# Reshaping a nanobody against Campylobacter peptide deformylase

The target is peptide deformylase from Campylobacter; the sequence shown may be one domain of it.

Target sequence: MKKIVLLALASLAFGVQESEFKVYEQILNQLDTKQIPAFVIQTAKPNLPSRVDEMITLKDVSSDGLNIHGEFVLNETKTKKLKGYNKAQISALKDEFYQNGKEALCNSGMARAALNRGITLSGSYGFEGRHLFDLKLDKSSCE

Starting nanobody, numbered sequentially from its first residue: EVQLVESGGGLVQAGGSLRLSCVASGITLKGSLGAWYRQPPGNERDWVATINGDWLIYADSVKGRFTVSRDNAKNTLYLQMNSLEPEDTATYYCWDDRRRIWGQGTLVTVSS

Every structure here is computed, and the binding outcomes are judged from the interfaces in those predicted structures, not from measurements.

## The edge of CDR2

The first variant carried Thr50Ser + Asp54Glu, both in CDR2. In the parent, meaning the best design so far, Thr50 only grazed the target's Ile27 and Asp54 only grazed its Gln42. The pair gave a predicted loss, so the parent stayed unchanged. Neither new side chain had a dependable position in the model. Both replacements were chemically mild, and the contacts do not explain the drop.

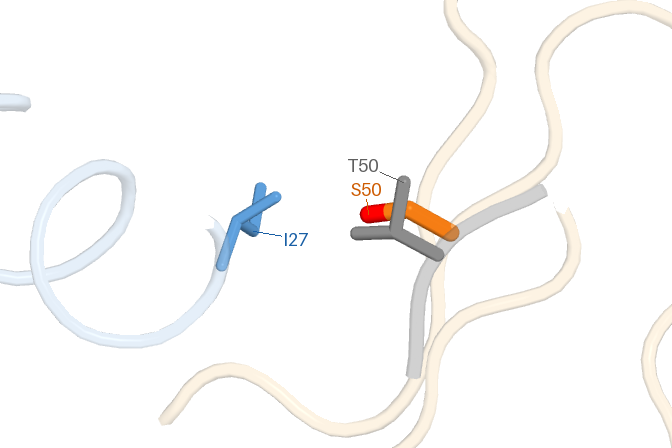
Close-up of Thr50Ser beside the target's Ile27, with the old side chain gray, the new one orange and the target residue blue. Each close-up shows one of several predicted models, with close polar atoms joined by dashes; a bond that most other predictions lack is treated as absent in the text.

## CDR3 opposite Glu20

Trp95Lys changed a CDR3 residue that had made only slight contact with the target's Tyr24. This single replacement is expected to enhance affinity by a large margin, and Lys95 became part of the parent. The new lysine formed a salt bridge with the target's Glu20, a natural match of opposite charges and the likeliest source of the gain. Elsewhere, Ile57 now rested against target Ile27, while the backbones of Asn52 and Tyr58 hydrogen-bonded to target Gln42 and Gln30.

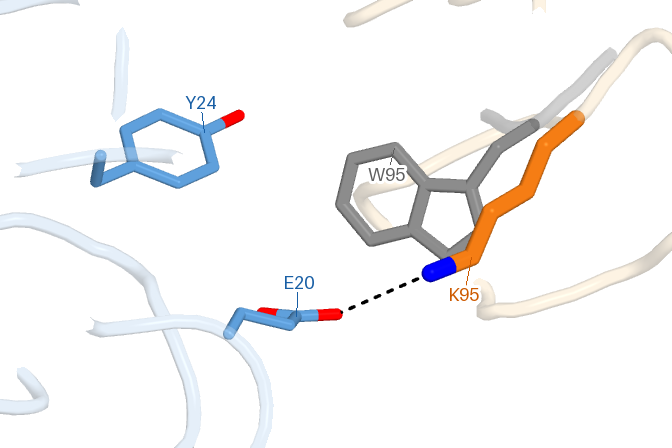
Close-up of Trp95Lys near the target's Glu20 and Tyr24.

## The face shared by CDR2 and CDR1

Trp55Lys + Tyr58Ser altered two CDR2 positions. Trp55 had lain across the target's Leu31, Ala38, Phe39 and Gln42, while Tyr58 contributed its backbone hydrogen bond to Gln30. A large predicted loss followed, and the parent was kept. Ser58 retained the backbone bond. Lys55 managed a hydrogen bond to the backbone of Gln30 but lost the broad contact, and Asn52 lost its hydrogen bonds to Gln42 and Thr43. A flexible, charged chain probably replaces a large aromatic surface poorly here, though the two edits were not separated.

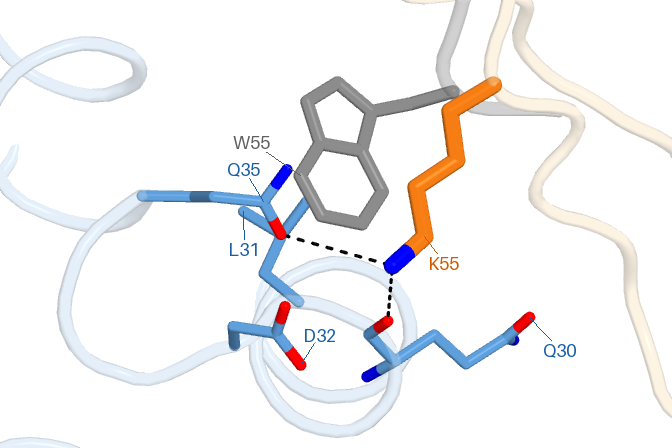
Close-up of Trp55Lys near the target's Gln30, Leu31, Asp32 and Gln35, with the old binder laid onto the new pose.

Another variant combined Leu33Gln + Asn52Pro + Tyr58Arg + Asp97Glu. Leu33, in CDR1, had lightly touched the target's Tyr24 and Thr43. Asn52 had rested on Phe39 and hydrogen-bonded to Thr43, with a further backbone bond to Gln42. Tyr58 had its backbone bond to Gln30, and Asp97, in CDR3, a hydrogen bond to Tyr24. The set is expected to reduce affinity severely, so none of it was carried forward. The model placed none of the four new residues reliably. Proline cannot supply the side-chain hydrogen bond of Asn52, which may have contributed, but the blame cannot be divided.

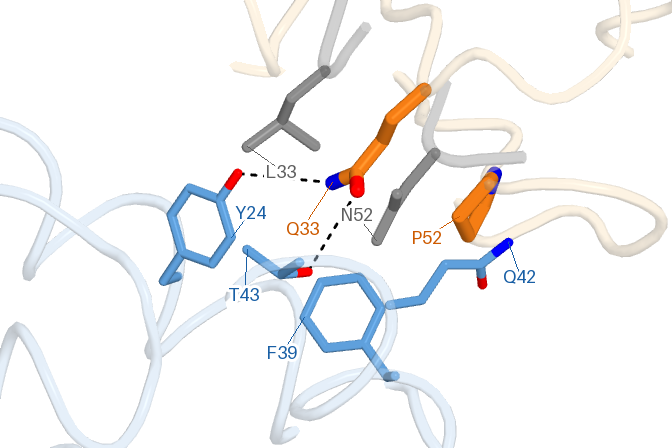
Close-up of Asn52Pro and Leu33Gln near the target's Tyr24, Phe39, Gln42 and Thr43.

## CDR2 and CDR3 together

Gly53Pro + Ile57Phe + Lys95Trp + Asp97Arg changed both loops and returned position 95 to its starting residue. Gly53 had grazed target Gln42; Ile57 had touched Ile27, Gln30 and Phe39; Lys95 had held the salt bridge with Glu20; and Asp97 had hydrogen-bonded to Tyr24. The result was a plain predicted gain, and all four replacements entered the parent.

Pro53 now sat against Gln42, and Phe57 added Leu31 to its predecessor's contacts. Trp95 lay against Glu20 without the salt bridge. Arg97 hydrogen-bonded to Asn47 and to the backbones of Gly15 and Thr43. Its long, polar side chain may have helped offset the lost salt bridge, but the gain belongs to the set.

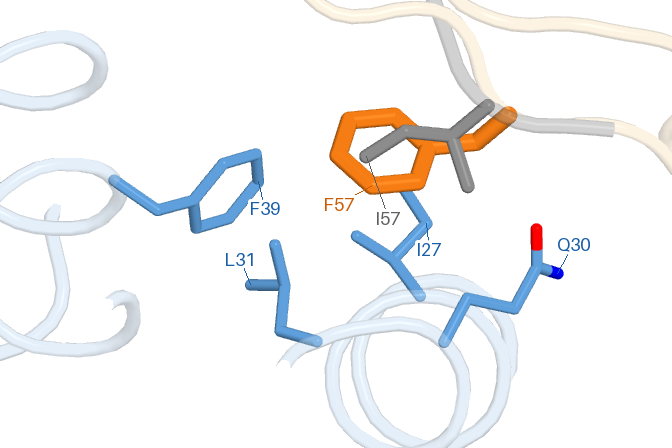
Close-up of Ile57Phe near the target's Ile27, Gln30, Leu31 and Phe39.

Thr50Val + Asn52Ser + Phe57Arg + Arg98His came next. Thr50 had rested on the target's Ile27, Asn52 had contacted Phe39 and hydrogen-bonded to Thr43, Phe57 had covered Ile27, Gln30, Leu31 and Phe39, and Arg98 had offered a backbone hydrogen bond to Asn47. The prediction fell sharply, leaving the parent as it was. None of the new residues settled into a trustworthy position. Putting a charge at 57, among greasy target residues, is a plausible cause, though not an isolated one.

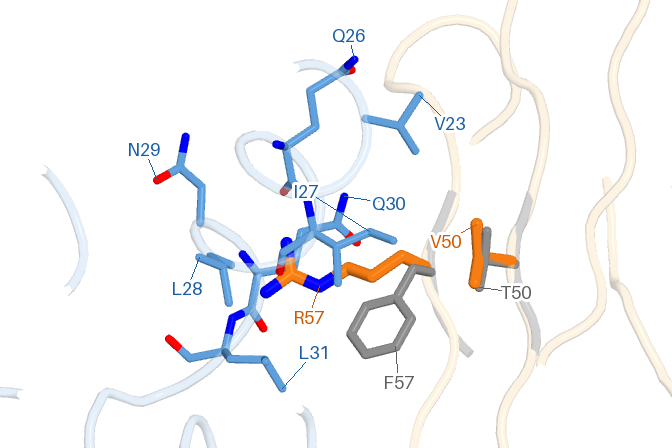
Close-up of Phe57Arg and Thr50Val near the target's Ile27, Gln30 and Leu31, with the variant laid onto the earlier design's pose.

With Asn52Leu + Pro53Gly + Phe57Ile + Arg97Asp, the same two loops changed again. Asn52 still had its Phe39 contact and Thr43 hydrogen bond, Pro53 its contact with Gln42, Phe57 its four-residue patch, and Arg97 its bonds to Gly15, Thr43 and Asn47. This set brought a predicted loss and was dropped. Leu52 touched Phe39, Gln42 and Thr43, and Ile57 kept the whole patch, but Gly53 merely grazed Gln42 and Asp97 merely grazed Thr43. The short, acidic Asp97 could not replace arginine's bonds, a likely but unproven contributor.

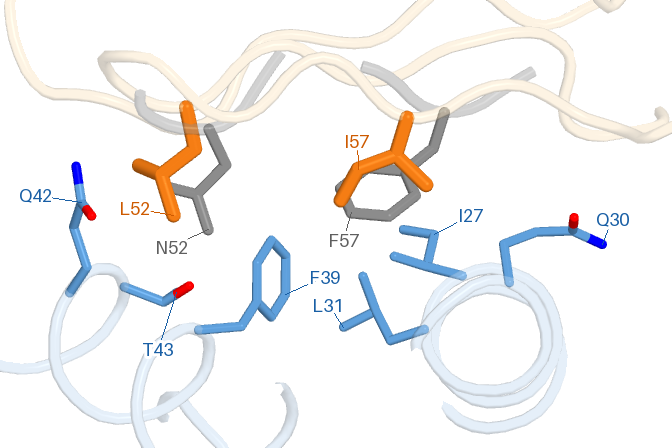
Close-up of Phe57Ile and Asn52Leu near the target's Ile27, Leu31, Phe39 and Thr43.

Tyr58Arg was then tried alone. Tyr58 was still giving its backbone hydrogen bond to target Gln30. The replacement is expected to reduce affinity, and Tyr58 stayed. Arg58 made the same backbone bond, and Asp54 even gained a hydrogen bond to Gln42, while Asn52 lost its contact with Phe39. That one lost contact is only a partial explanation.

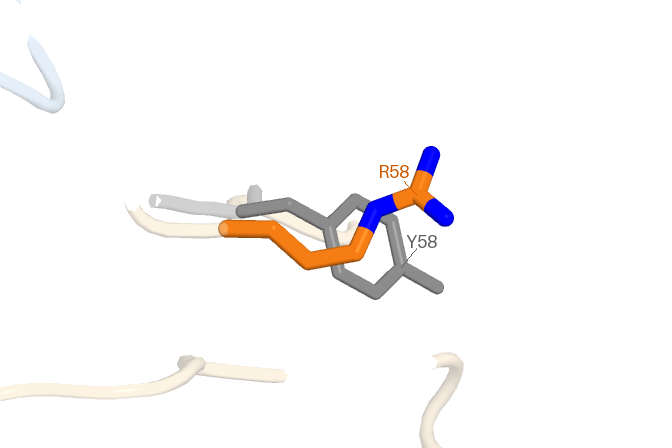
Close-up of Tyr58Arg, with no target residue close enough to be drawn.

## Where CDR1 meets CDR2

Leu33Phe + Asn52Val paired the two loops. Leu33 had rested on the target's Tyr24; Asn52 had touched Phe39 and hydrogen-bonded to Thr43. Together they gave a predicted gain, and both joined the parent. Phe33 reached Tyr24, Ile27 and Thr43. Val52 gave up the hydrogen bond but lay against both Phe39 and Thr43, and Asp54 now bonded to Gln42 through backbone and side chain. Greater nonpolar contact probably outweighed the lost polar bond, although the two edits were not tested apart.

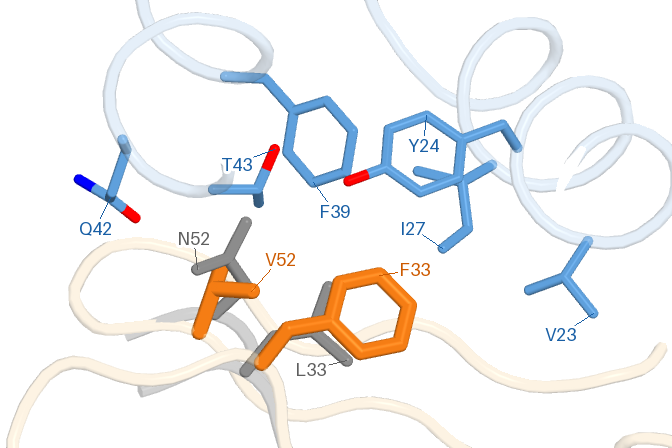
Close-up of Leu33Phe and Asn52Val near the target's Tyr24, Ile27, Phe39 and Thr43.

Pro53Leu was a single replacement at a residue resting on target Gln42. A predicted loss resulted, so Pro53 remained. Leu53 still touched Gln42, and Trp55 gained a hydrogen bond to it, but both Asp54 bonds to Gln42 disappeared, as did Phe33's contact with Thr43. The disturbance of these neighbors probably mattered more than the direct contact.

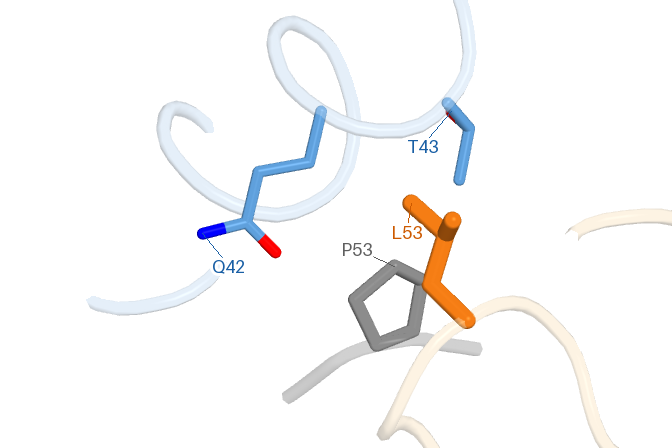
Close-up of Pro53Leu near the target's Gln42 and Thr43.

## The CDR3 arginines and the middle of CDR2

Pro53Thr + Tyr58Trp + Arg97Glu + Arg98Lys followed. Pro53 touched target Gln42, and the backbones of Tyr58 and Arg98 bonded to Gln30 and Asn47. Arg97 was by now a hub: a salt bridge with Glu20, and hydrogen bonds to Tyr24, Asn47 and the backbones of Gly15 and Thr43. The outcome was a large predicted loss, with no change to the parent. Trp58 kept its backbone bond and Lys98 touched Asn47, but Thr53 barely met Gln42, and Glu97 kept only a hydrogen bond to Tyr24. Reversing the charge near Glu20 likely hurt, alongside three other changes.

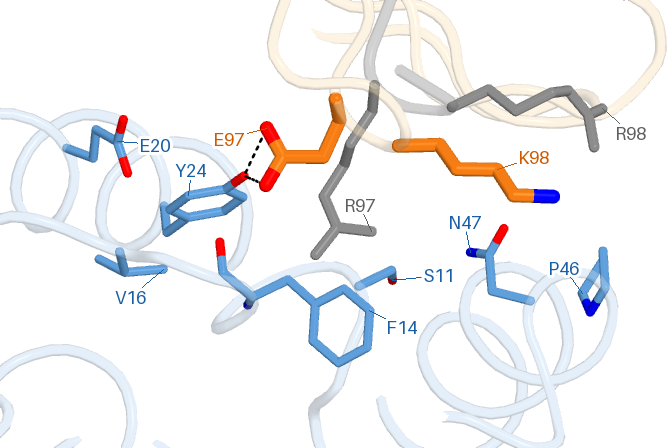
Close-up of Arg97Glu and Arg98Lys near the target's Glu20, Tyr24 and Asn47.

Phe57Trp tested one aromatic residue in place of another, where Phe57 covered the target's Ile27, Gln30, Leu31 and Phe39. Affinity is expected to drop substantially, and Phe57 was retained. Trp57 reached the same four residues, yet Val52 lost Phe39 and Thr43, and Trp55 lost Leu31. The bulkier ring system may have crowded its neighbors.

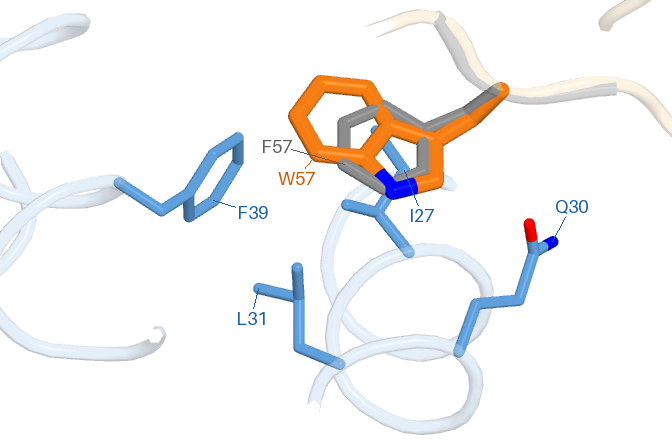
Close-up of Phe57Trp near the target's Ile27, Gln30, Leu31 and Phe39.

Gly31Glu + Asp54Arg + Tyr58Leu + Arg100Lys spanned all three loops. Gly31 had grazed target Gln42 and Pro46; Asp54 had its two bonds to Gln42, and Tyr58 its backbone bond to Gln30. Arg100 had a salt bridge with Glu20 and hydrogen bonds to Gln17 and the Gly15 backbone. Another large predicted loss left the parent intact. Leu58 kept the backbone bond, but Glu31 only grazed Pro46, Arg54 touched Gln42 without bonding, and Lys100 held no steady contact. Lysine keeps the positive charge but has fewer hydrogen-bonding groups than arginine, a possible factor among four.

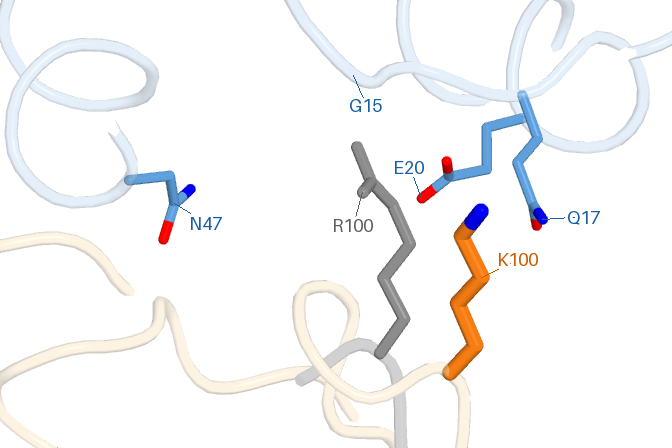
Close-up of Arg100Lys near the target's Gly15, Gln17, Glu20 and Asn47.

## Position 52 and its neighbors

Val52Ile made a small change where Val52 met the target's Phe39 and Thr43. It gave a predicted loss, and valine stayed. Ile52 touched the same two residues, so the contacts do not account for the result.

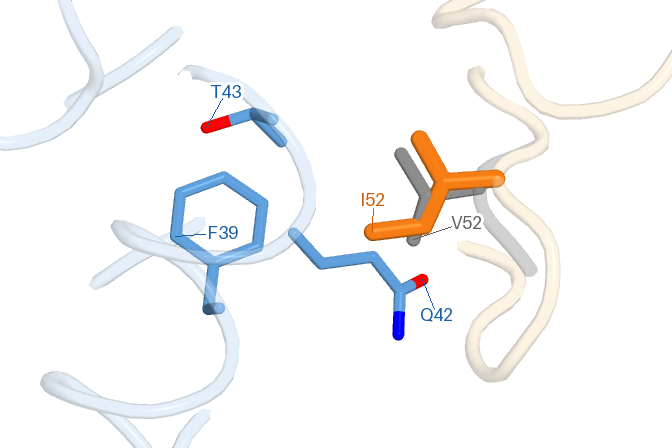
Close-up of Val52Ile near the target's Phe39, Gln42 and Thr43.

Phe33Met + Val52Leu + Pro53Gly + Arg97Glu altered four contact residues: Phe33 on target Tyr24, Ile27 and Thr43; Val52 on Phe39 and Thr43; Pro53 on Gln42; and Arg97 at its hub. The combination is expected to reduce affinity, and it was set aside. Met33 exchanged Ile27 for Phe39, and Leu52 added Gln42. Gly53 and Glu97 had only marginal contacts, and Asp54 lost both bonds to Gln42. The missing Arg97 network is a reasonable suspect.

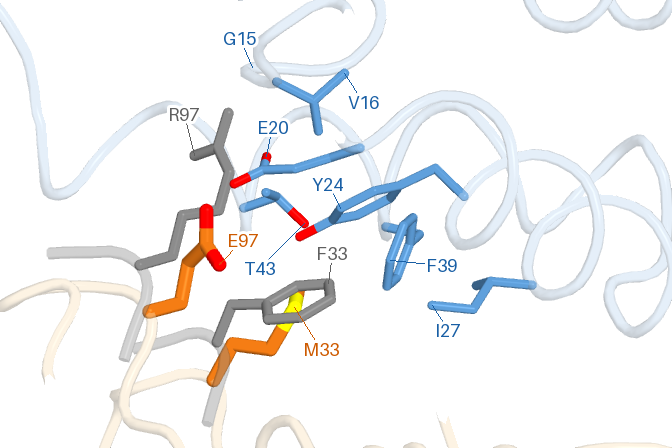
Close-up of Arg97Glu and Phe33Met near the target's Glu20, Tyr24, Ile27 and Thr43.

Val52Ile + Trp55Phe + Phe57Ile + Arg97Glu kept three nonpolar positions nonpolar and reversed a charge. Val52 and Arg97 had the contacts just described, Trp55 covered target Leu31, Gln35, Ala38, Phe39 and Gln42, and Phe57 its usual patch. Once more the prediction was a loss, and the parent stood. Phe55 kept all five contacts, while Ile52 lost Thr43 and Ile57 lost Leu31. Glu97 now sat close to Glu20, where like charges should repel, a probable but not isolated cause.

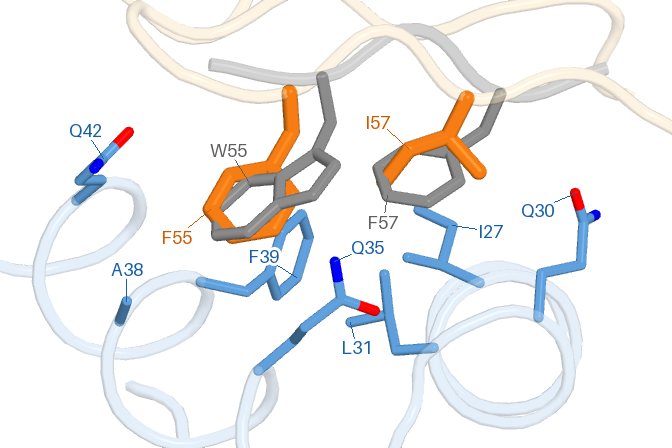
Close-up of Trp55Phe and Phe57Ile near the target's Ile27, Leu31, Phe39 and Gln42.

The overall best is the design that gained Phe33 and Val52. It also carries Pro53, Phe57 and Arg97, with Trp95 as at the start, and its predicted improvement over the starting nanobody is large.

Final nanobody: EVQLVESGGGLVQAGGSLRLSCVASGITLKGSFGAWYRQPPGNERDWVATIVPDWLFYADSVKGRFTVSRDNAKNTLYLQMNSLEPEDTATYYCWDRRRRIWGQGTLVTVSS

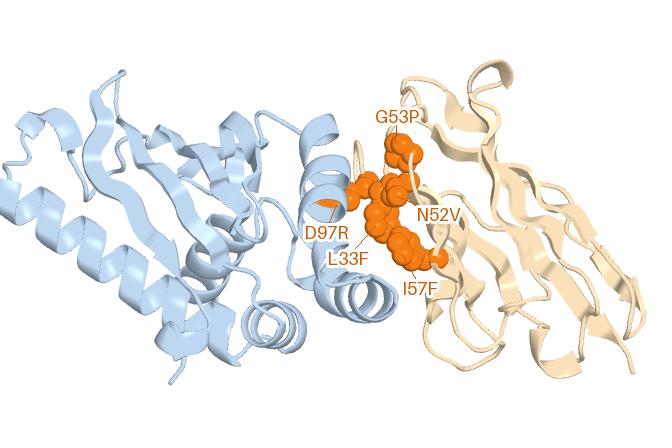
The whole final complex, with the target pale blue, the binder pale orange and the side chains that differ from the start as orange spheres.

## What this target wants from a binder

The predictions favor a nonpolar, largely aromatic surface from CDR1 and CDR2 against the target's Tyr24, Ile27, Leu31 and Phe39. Phe57 has the firmest support, since tryptophan alone was sharply worse; isoleucine and arginine appeared there only in losing sets. Val52 was favored over isoleucine in a direct test. Phe33 and Trp55 look valuable, but their alternatives were never tested alone.

Near Gln42, Pro53 was favored over leucine directly, and Asp54 adds hydrogen bonds. Tyr58 was favored over arginine, even though the backbone bond to Gln30 survived that change.

CDR3 should bring positive charge to Glu20. Arg97 and Arg100 do this in the best design while also hydrogen-bonding around Gly15, and acidic replacements at 97 appeared only in losing sets. Position 95 depends on context: lysine helped greatly on its own, yet tryptophan belonged to the better set that brought in Arg97.

The predictions advise against acidic residues facing Glu20, charge within the greasy patch, and extra bulk at 52 or 57. They also show that keeping a residue's own contacts is not enough if its neighbors lose theirs.